# Side-chain replacements in a minibinder against a Kribbella BON domain-containing protein

The target is a BON domain-containing protein from Kribbella.

Target sequence: MTTRRLMMSDEQLQGAVNTAIFFDRTVDSVAIVAEVDGGVVTLRGTVGSDREKEQTEHDVLRVDGVTAVHNELVVTALDAATRDDADLRGAVLQALALEDGVPESVDANVVDGWVTLRGTATHDQCDRAEAVVTRLEAVKGVTNDVQVVA

Starting binder sequence: SRLSAKRVQALLLMLDYIEGLQKIVEELEENGEDEEEIEELESEIREIFERLYEVFEEEGSEEGMELVERYLDEGEPVSEIVERLKEVVRRLQ

Folding the sequences together gives this model.
């Protein structure tokens, strides 16, 4: 009967995945973004070790209905200051993921609360990405380095 | 508020997931099917509420803790509790 969960909508599967990561106290769920598309989960964000990267993937693979994980988590040493930046990067990536029309190629780096947007997008997509980031209260400034195409 | 916007959003998504699980439980109950699956789903819902209680305790939210207890101890309907908890969670930001 647990096989019924394999027919979950992407919205329900998204909730299950987010909950699984949240339950894992060994990872910082604030710094991690999971995006679900047709049973495939893409992990973006920042973690402090290879072990955390592997653990997050393992947590997601255990969720009924997940068929594959694309693990794009960046591993970097985290101290108090860089953890704040990792958390903000997670918030930025989540906000971009929720904004309709911002392509997944748009990425963000965060240093001391300053966001640098990179990637490629159309003019409208680039403007949309910057607007999303500037609405976030924790952001101290934005440098928009997205390459505008067609 | 003591919680980041990202953490508030994660909690709101978790509450949406609970609502989804509860809808599945209600569908199974209406069809008179599979008490074992219902029990598993209800157990998962309870586990998520227990985790939420810990979050509210860490944040000092007596209202959040009381709402979770109304579900766990008094059996109040999941949908009503979730609606109230969303309001509490938004105020923690």
């Amino acid at each position: 009967m647990t096989t019924r969960r394999l027919m979950m909508s992407d919205e329900q599967l998204q909730g299950a995945v987010n909950t699984a990561i949240f339950f894992d106290r060994t990872v910082d769920s604030v710094a991690i973004v999971a995006e679900v598309d047709g049973g495939v989960v893409t992990l973006r964000g920042t973690v402090g070790s290879d072990r955390e990267k592997e653990q997050t993937e393992h947590d997601v693979l255990r969720v009924d209905g997940v068929t594959a994980v694309h693990n794009e988590l960046v591993v970097t040493a985290l101290d108090a200051a860089t953890r704040d930046d990792a958390d903000l990067r997670g918030a930025v990536l989540q906000a971009l993921a929720l904004e309709d029309g911002v392509p997944e190629s748009v990425d963000a780096n965060v240093v001391d609360g300053w966001v640098t947007l990179r990637g490629t997008a159309t003019h409208d997509q680039c403007d949309r990405a910057e607007a999303v980031v500037t609405r976030l209260e924790a952001v101290k400034g934005v440098t928009n380095d997205v390459q505008v195409v067609a | 508020s003591r919680l980041s916007a990202k953490r508030v959003q994660a909690l709101l998504l978790m509450l949406d997931y609970i609502e989804g699980l509860q809808k599945i439980v209600e569908e199974l109950e209406e069809n008179g099917e599979d008490e074992e699956e219902i029990e598993e789903l209800e157990s998962e819902i309870r586990e998520i509420f227990e985790r939420l209680y810990e979050v509210f305790e860490e944040e000092g939210s007596e209202e959040g803790m009381e709402l979770v207890e109304r579900y766990l101890d008094e059996g109040e309907p999941v949908s009503e509790i979730v609606e109230r908890l969303k309001e509490v969670v938004r105020r923690l930001q």

All structures here, and every gain, loss or lack of change, are computational estimates rather than measurements.

## K6Y, Y17I and E40Y

With K6Y, Y17I and E40Y in the starting binder, the first template, predicted affinity decreases sharply. In the template, binder Lys6 on helix 1 hydrogen-bonds to the backbone of target Ser29 and Ile32. Binder Tyr17 covers target Gly15 and Ala16, while binder Glu40 only grazes the target. The variant has no reliably modelled binding position, so the loss cannot be traced to one replacement.

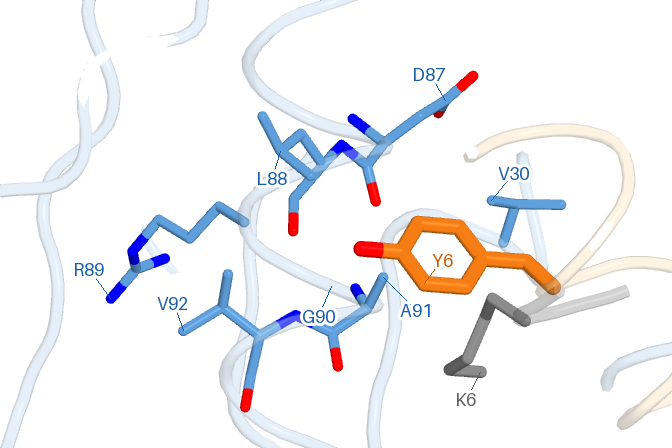
K6Y overlaid on the template's pose, with the old side chain gray, the new one orange, and target residues including Val30, Gly90 and Ala91 blue. Here and below, any dashes link polar atoms that lie close in one sampled model; the discussion ignores those that don't recur across predictions.

## Y17A, I24T and D34M

The calculation strongly disfavors Y17A, I24T and D34M together. Of the three original binder residues, only Tyr17 makes substantial contact: Ile24 brushes target Gln12, and the binder's loop residue Asp34 has no consistent partner. Losing the ring over small target residues is a plausible cause, but the variant's placement is too uncertain to confirm it.

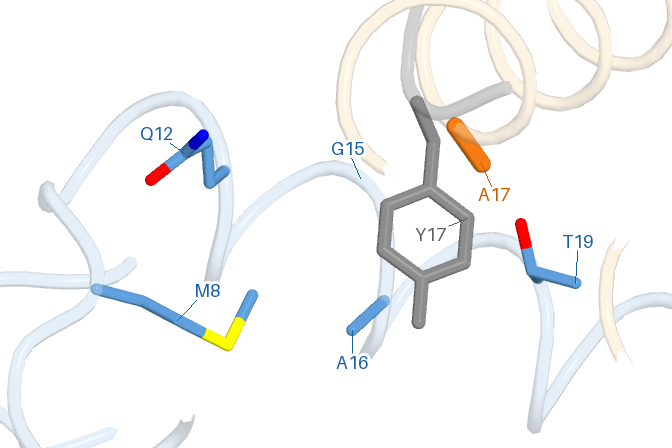
Y17A overlaid on the template's pose, near target Gln12, Gly15, Ala16 and Thr19.

## Q9Y and R51W

Q9Y with R51W gives much weaker predicted binding. Binder Gln9 lies at the fringe of the interface, and binder Arg51 on helix 2 rests on target Phe23, close to the like charge of target Arg25. Tryptophan would remove that repulsion, yet no dependable complex emerges. One or both new rings may be too bulky.

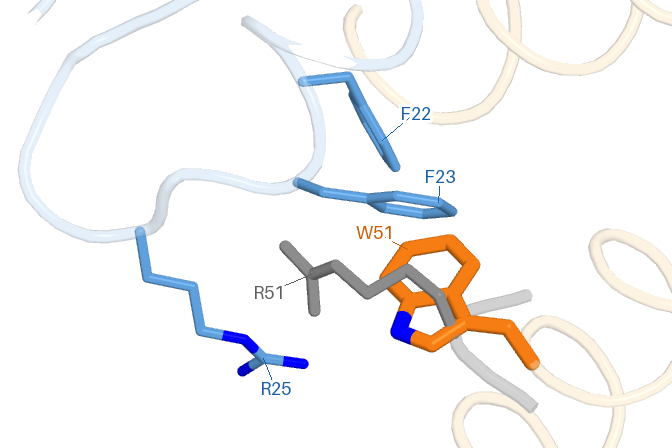
R51W beside target Phe22, Phe23 and Arg25.

## G64L

The single replacement G64L increases predicted affinity greatly, and this variant becomes the template. Binder position 64 is on helix 3, and neither glycine nor leucine there keeps contact with the target. Elsewhere, binder Asp34 gains a salt bridge to target Arg4 and binder Val55 reaches target Phe23, while the bridges from binder Glu44 and Glu54 disappear.

The effect therefore appears indirect. Leucine suits a helix better than glycine does and may improve the binder's internal packing, steadying the helices that face the target.

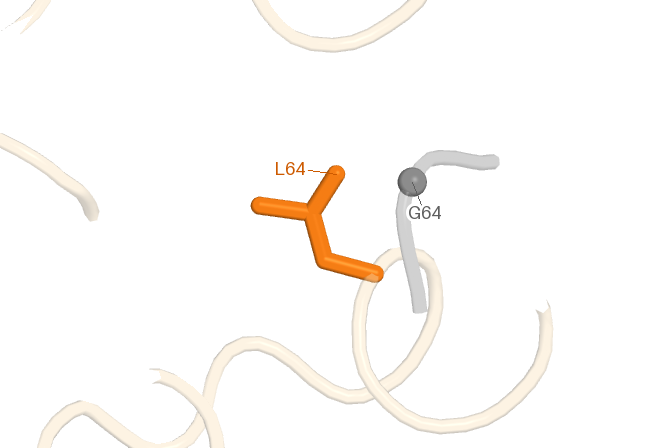
G64L in the binder, with no target residue near enough to draw.

## A10H and Y17I

Predicted binding is far weaker with A10H and Y17I. In the template, binder Ala10 sits against target Phe22, and binder Tyr17 spans target Gln12, Gly15 and Ala16. The variant cannot be placed with confidence. The same is true of both earlier variants lacking Tyr17, which suggests that the ring matters, although it is never replaced alone.

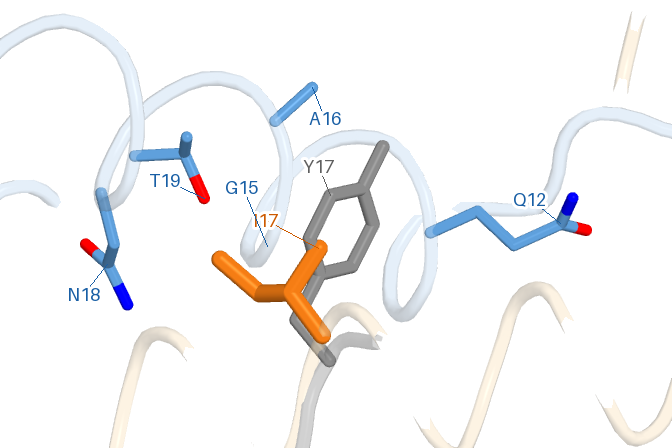
Y17I overlaid on the template's pose, near target Gln12, Gly15, Ala16 and Thr19.

## K6G, M14V and E19Q

K6G, M14V and E19Q are strongly favored by the calculation, and all three enter the template. Binder Lys6, which by now forms a salt bridge with target Asp87, gives way to a glycine that just grazes target Val30. Binder Val14 keeps methionine's contacts with target Thr19 and Phe22 but not Phe23. Binder position 19 stays off the interface.

The binder also shifts, bringing its Leu13 against target Asn18. Smaller side chains may let helix 1 settle more comfortably, but their separate contributions are unknown.

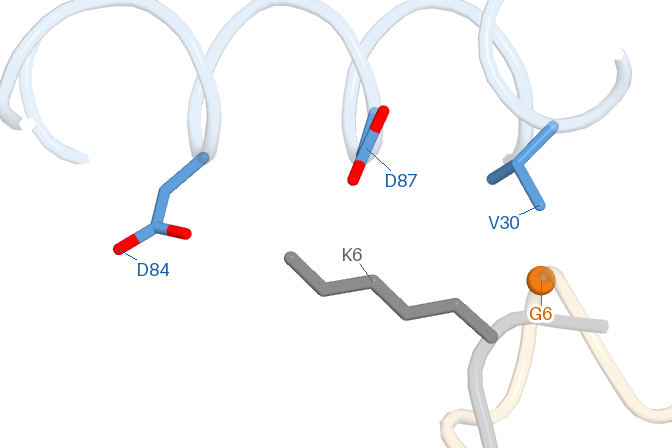
K6G with target Val30, Asp84 and Asp87.

## L11Y, E37S and E44D

Predicted affinity is essentially unchanged by L11Y, E37S and E44D, so the template stays. Binder Tyr11 meets target Phe22 as leucine does, and binder position 44 has no lasting contact either way. Binder Ser37 gives up glutamate's packing against target Arg4 and its salt bridge with target Arg5, suggesting that these add little.

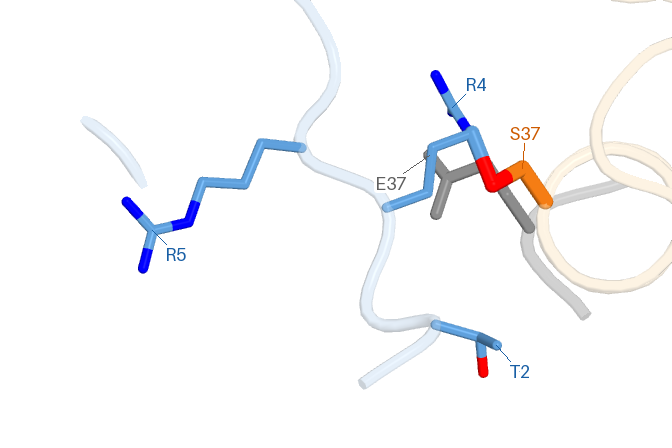
E37S with target Thr2, Arg4 and Arg5.

## R7N, E37D and E58W

Combining R7N, E37D and E58W decreases predicted affinity. Binder position 7 moves from target Phe22 to Val30, and binder position 37 trades target Arg4 and Arg5 for Leu6. Binder Trp58 loses the salt bridge to target Arg25. Asparagine lacks arginine's long stem for lying against a ring, so reduced cover of Phe22 is one possible cause.

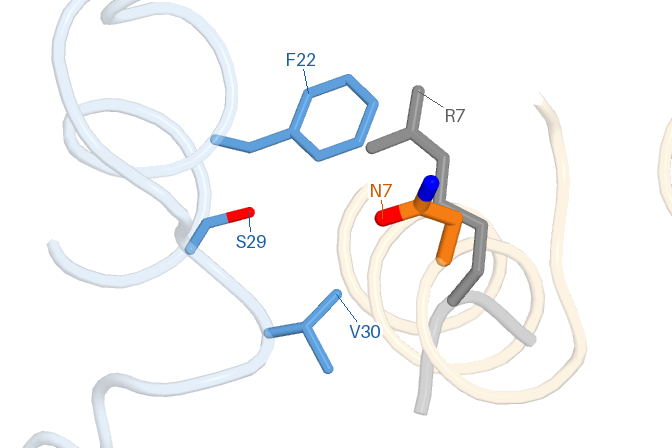
R7N with target Phe22, Ser29 and Val30.

## S43A

S43A is neutral in the calculation and is not kept. Neither serine nor alanine at this position on binder helix 2 engages the target, which fits the lack of effect.

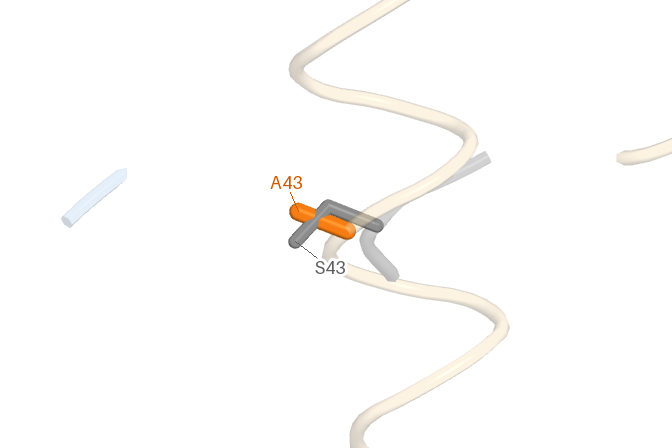
S43A in the binder, with no target residue within drawing range.

## G6S and L52I

A large decrease in predicted affinity follows G6S and L52I. Binder Ser6 sits more firmly against target Val30 than glycine does. Binder Leu52 touches both target Phe22 and Phe23, whereas isoleucine reaches only Phe23. Branching nearer the backbone may fit this aromatic pair poorly, or serine may hinder the approach of helix 1; the variant does not separate the two.

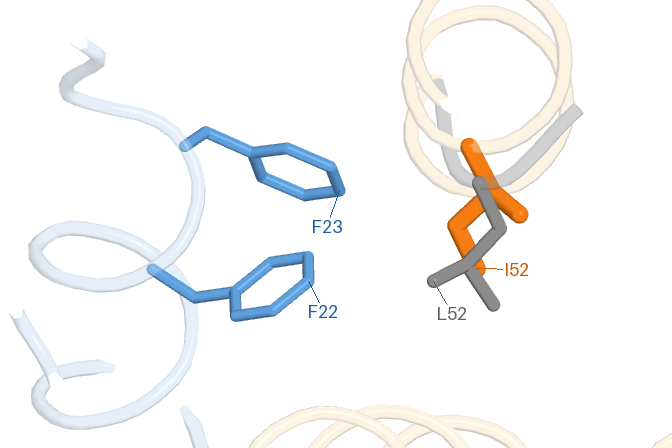
L52I beside target Phe22 and Phe23.

## Q9S

With Q9S, predicted binding stays about level, and the template is retained. The shorter binder side chain no longer reaches target Gln94, and binder Leu13 leaves target Asn18. Neither contact seems essential in this template.

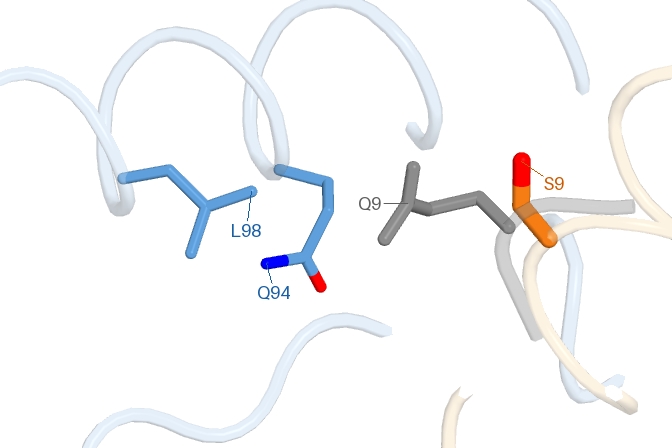
Q9S with target Gln94 and Leu98.

## E37S and E58F

The pair E37S and E58F makes no appreciable difference to predicted affinity and is set aside. The two binder glutamates form salt bridges with target Arg5 and Arg25, respectively, and neither replacement finds a stable partner. Such bridges may be worth little because water competes for their charges.

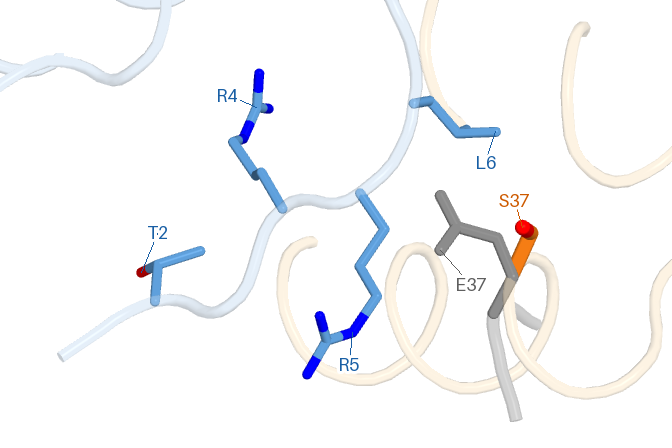
E37S with target Thr2, Arg4, Arg5 and Leu6.

## Y17M, E40Y and R51N

The variant carrying Y17M, E40Y and R51N is disfavored by the calculation. Binder Met17 still covers target Gly15 and Ala16 but loses tyrosine's contact with target Thr19. Binder Asn51 remains on target Phe23, and binder Tyr40 only skims target Arg5. A flexible chain may be an incomplete substitute for the flat ring at 17, though the other replacements could contribute.

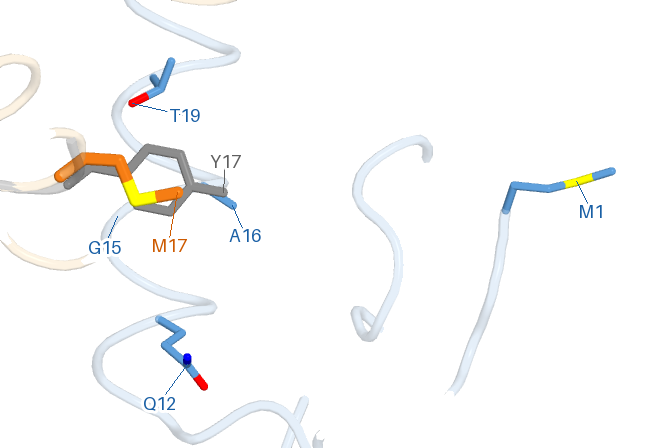
Y17M near target Gln12, Gly15, Ala16 and Thr19.

## A10Q, E35D and E44Q

A10Q, E35D and E44Q leave predicted affinity about where it is and are not carried forward. Binder Gln10 keeps alanine's contact with target Phe22 and extends to target Ser29 and Val30. Binder positions 35 and 44 remain out of contact. There is evidently room for a longer side chain at 10, but the added packing brings no clear benefit.

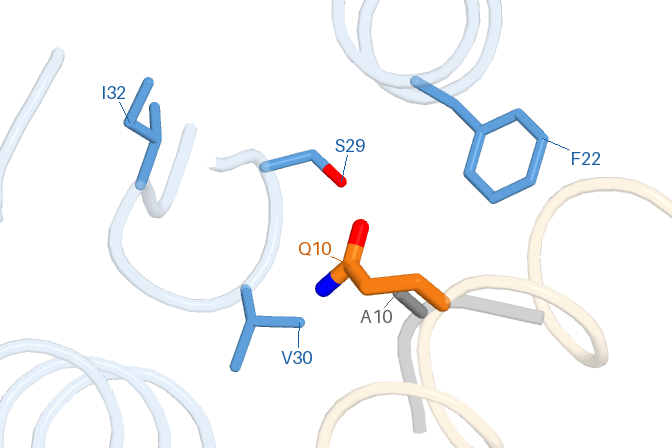
A10Q with target Phe22, Ser29, Val30 and Ile32.

## A10K and E37L

Predicted binding is stronger with A10K and E37L, and both join the template. Binder Lys10 lies along target Phe22, Ser29 and Val30, as glutamine does, but also hydrogen-bonds to target Gln94 and the backbone of target Ile32. Nearby, binder Gln9 gains a hydrogen bond to the backbone of target Ala91.

Binder Leu37 exchanges glutamate's contacts with target Arg4 and Arg5 for target Leu6, which binder Ile24 now touches too. The gain could come from the hydrogen bonds, this small hydrophobic cluster or both.

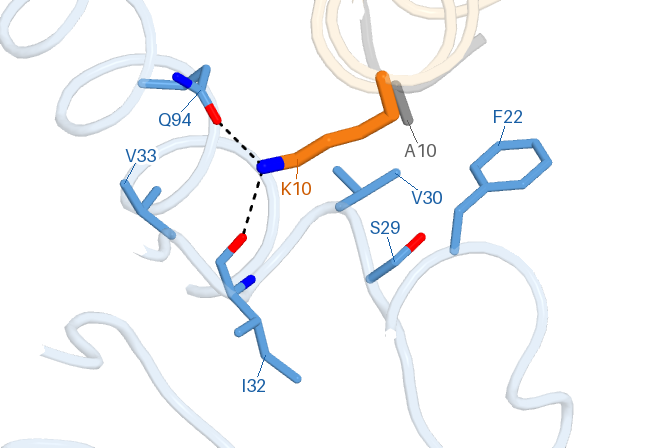
A10K among target Phe22, Ser29, Val30, Ile32 and Gln94.

## R2Y and K10E

R2Y and K10E together decrease predicted affinity steeply. Binder Tyr2 touches target Phe22 but forfeits arginine's salt bridge with target Glu137. Binder Glu10 keeps lysine's packing, yet its hydrogen bonds move to target Ser29 and the Val30 backbone. Binder Gln9 also loses target Ala91 and Gln94.

A carboxylate cannot donate hydrogen bonds as lysine does, which may explain the rearrangement. The lost bridge may share responsibility.

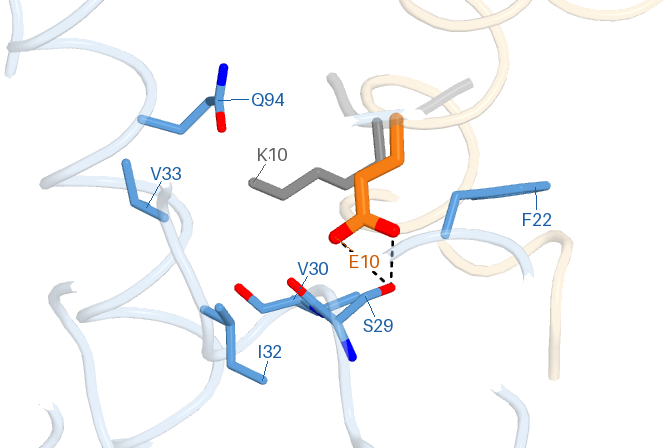
K10E among target Phe22, Ser29, Val30, Ile32 and Gln94.

## E58R

The calculation is indifferent to E58R, and the template keeps glutamate. Binder Arg58 lies against target Arg25, putting like charges together where there was a salt bridge. Tolerance of this isolated charge reversal is good evidence that the bridge contributes little.

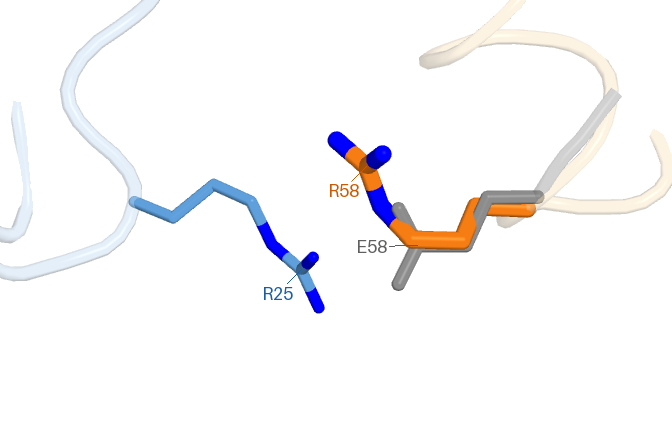
E58R beside target Arg25.

## D34T, L37Y and Q93N

Predicted affinity holds roughly steady with D34T, L37Y and Q93N, which are not adopted. Binder positions 34 and 93 are marginal to the interface before and after. Binder Tyr37 and Ile24 both lose touch with target Leu6. That cluster thus looks dispensable, indirectly pointing to binder Lys10 as the likelier source of the earlier gain.

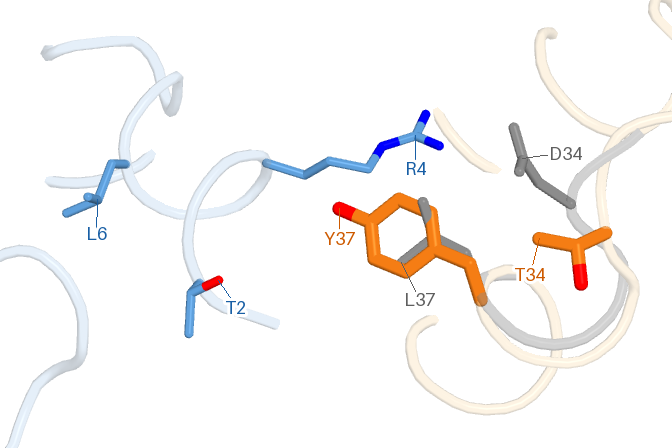
L37Y and D34T with target Thr2, Arg4 and Leu6.

## The design with K6G, A10K, M14V, E19Q, E37L and G64L

The best design overall carries these six replacements. Its predicted binding is far stronger than that of the starting binder, and its interface is modelled with confidence.

Final binder sequence: SRLSAGRVQKLLLVLDYIQGLQKIVEELEENGEDEELIEELESEIREIFERLYEVFEEEGSEELMELVERYLDEGEPVSEIVERLKEVVRRLQ

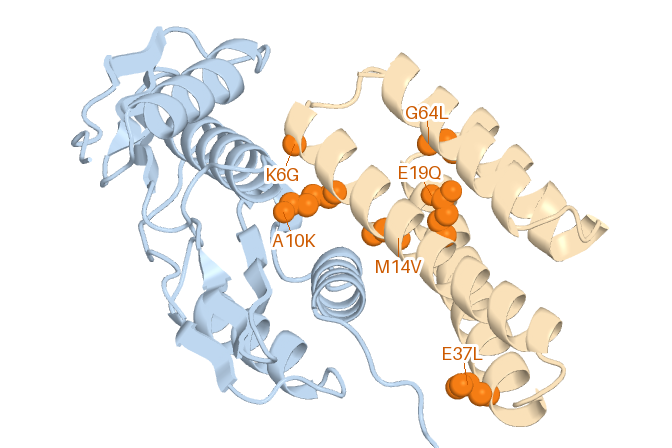
The whole final complex, with the target pale blue, the binder pale orange and side chains that differ from the start as orange spheres.

## What the predictions favor against this target

The predictions favor a binder that covers target Phe22 and Phe23 with aliphatic side chains and long arginine or lysine stems. Binder Arg7, Lys10, Leu11 and Val14 surround the first ring, and binder Ile48, Arg51, Leu52 and Val55 surround the second. Binder position 17 appears to prefer tyrosine, lying over target Gly15, Ala16 and Thr19. Binder position 10 seems best served by a long, positive hydrogen-bond donor that reaches target Ile32 and Gln94.

Support and fit also count in the calculation. Leucine at binder position 64 is the only replacement favored on its own, despite having no steady target contact, while Gly6 and Val14 are favored as a set with Gln19.

Binder changes to avoid, all inferred from combined replacements, are removing Tyr17, shortening Arg7, placing large rings at 9 and 51, pairing Ser6 with Ile52, and losing the positive charges at 2 and 10. Salt bridges to target Arg5 and Arg25 and packing against target Leu6 appear to add little predicted affinity.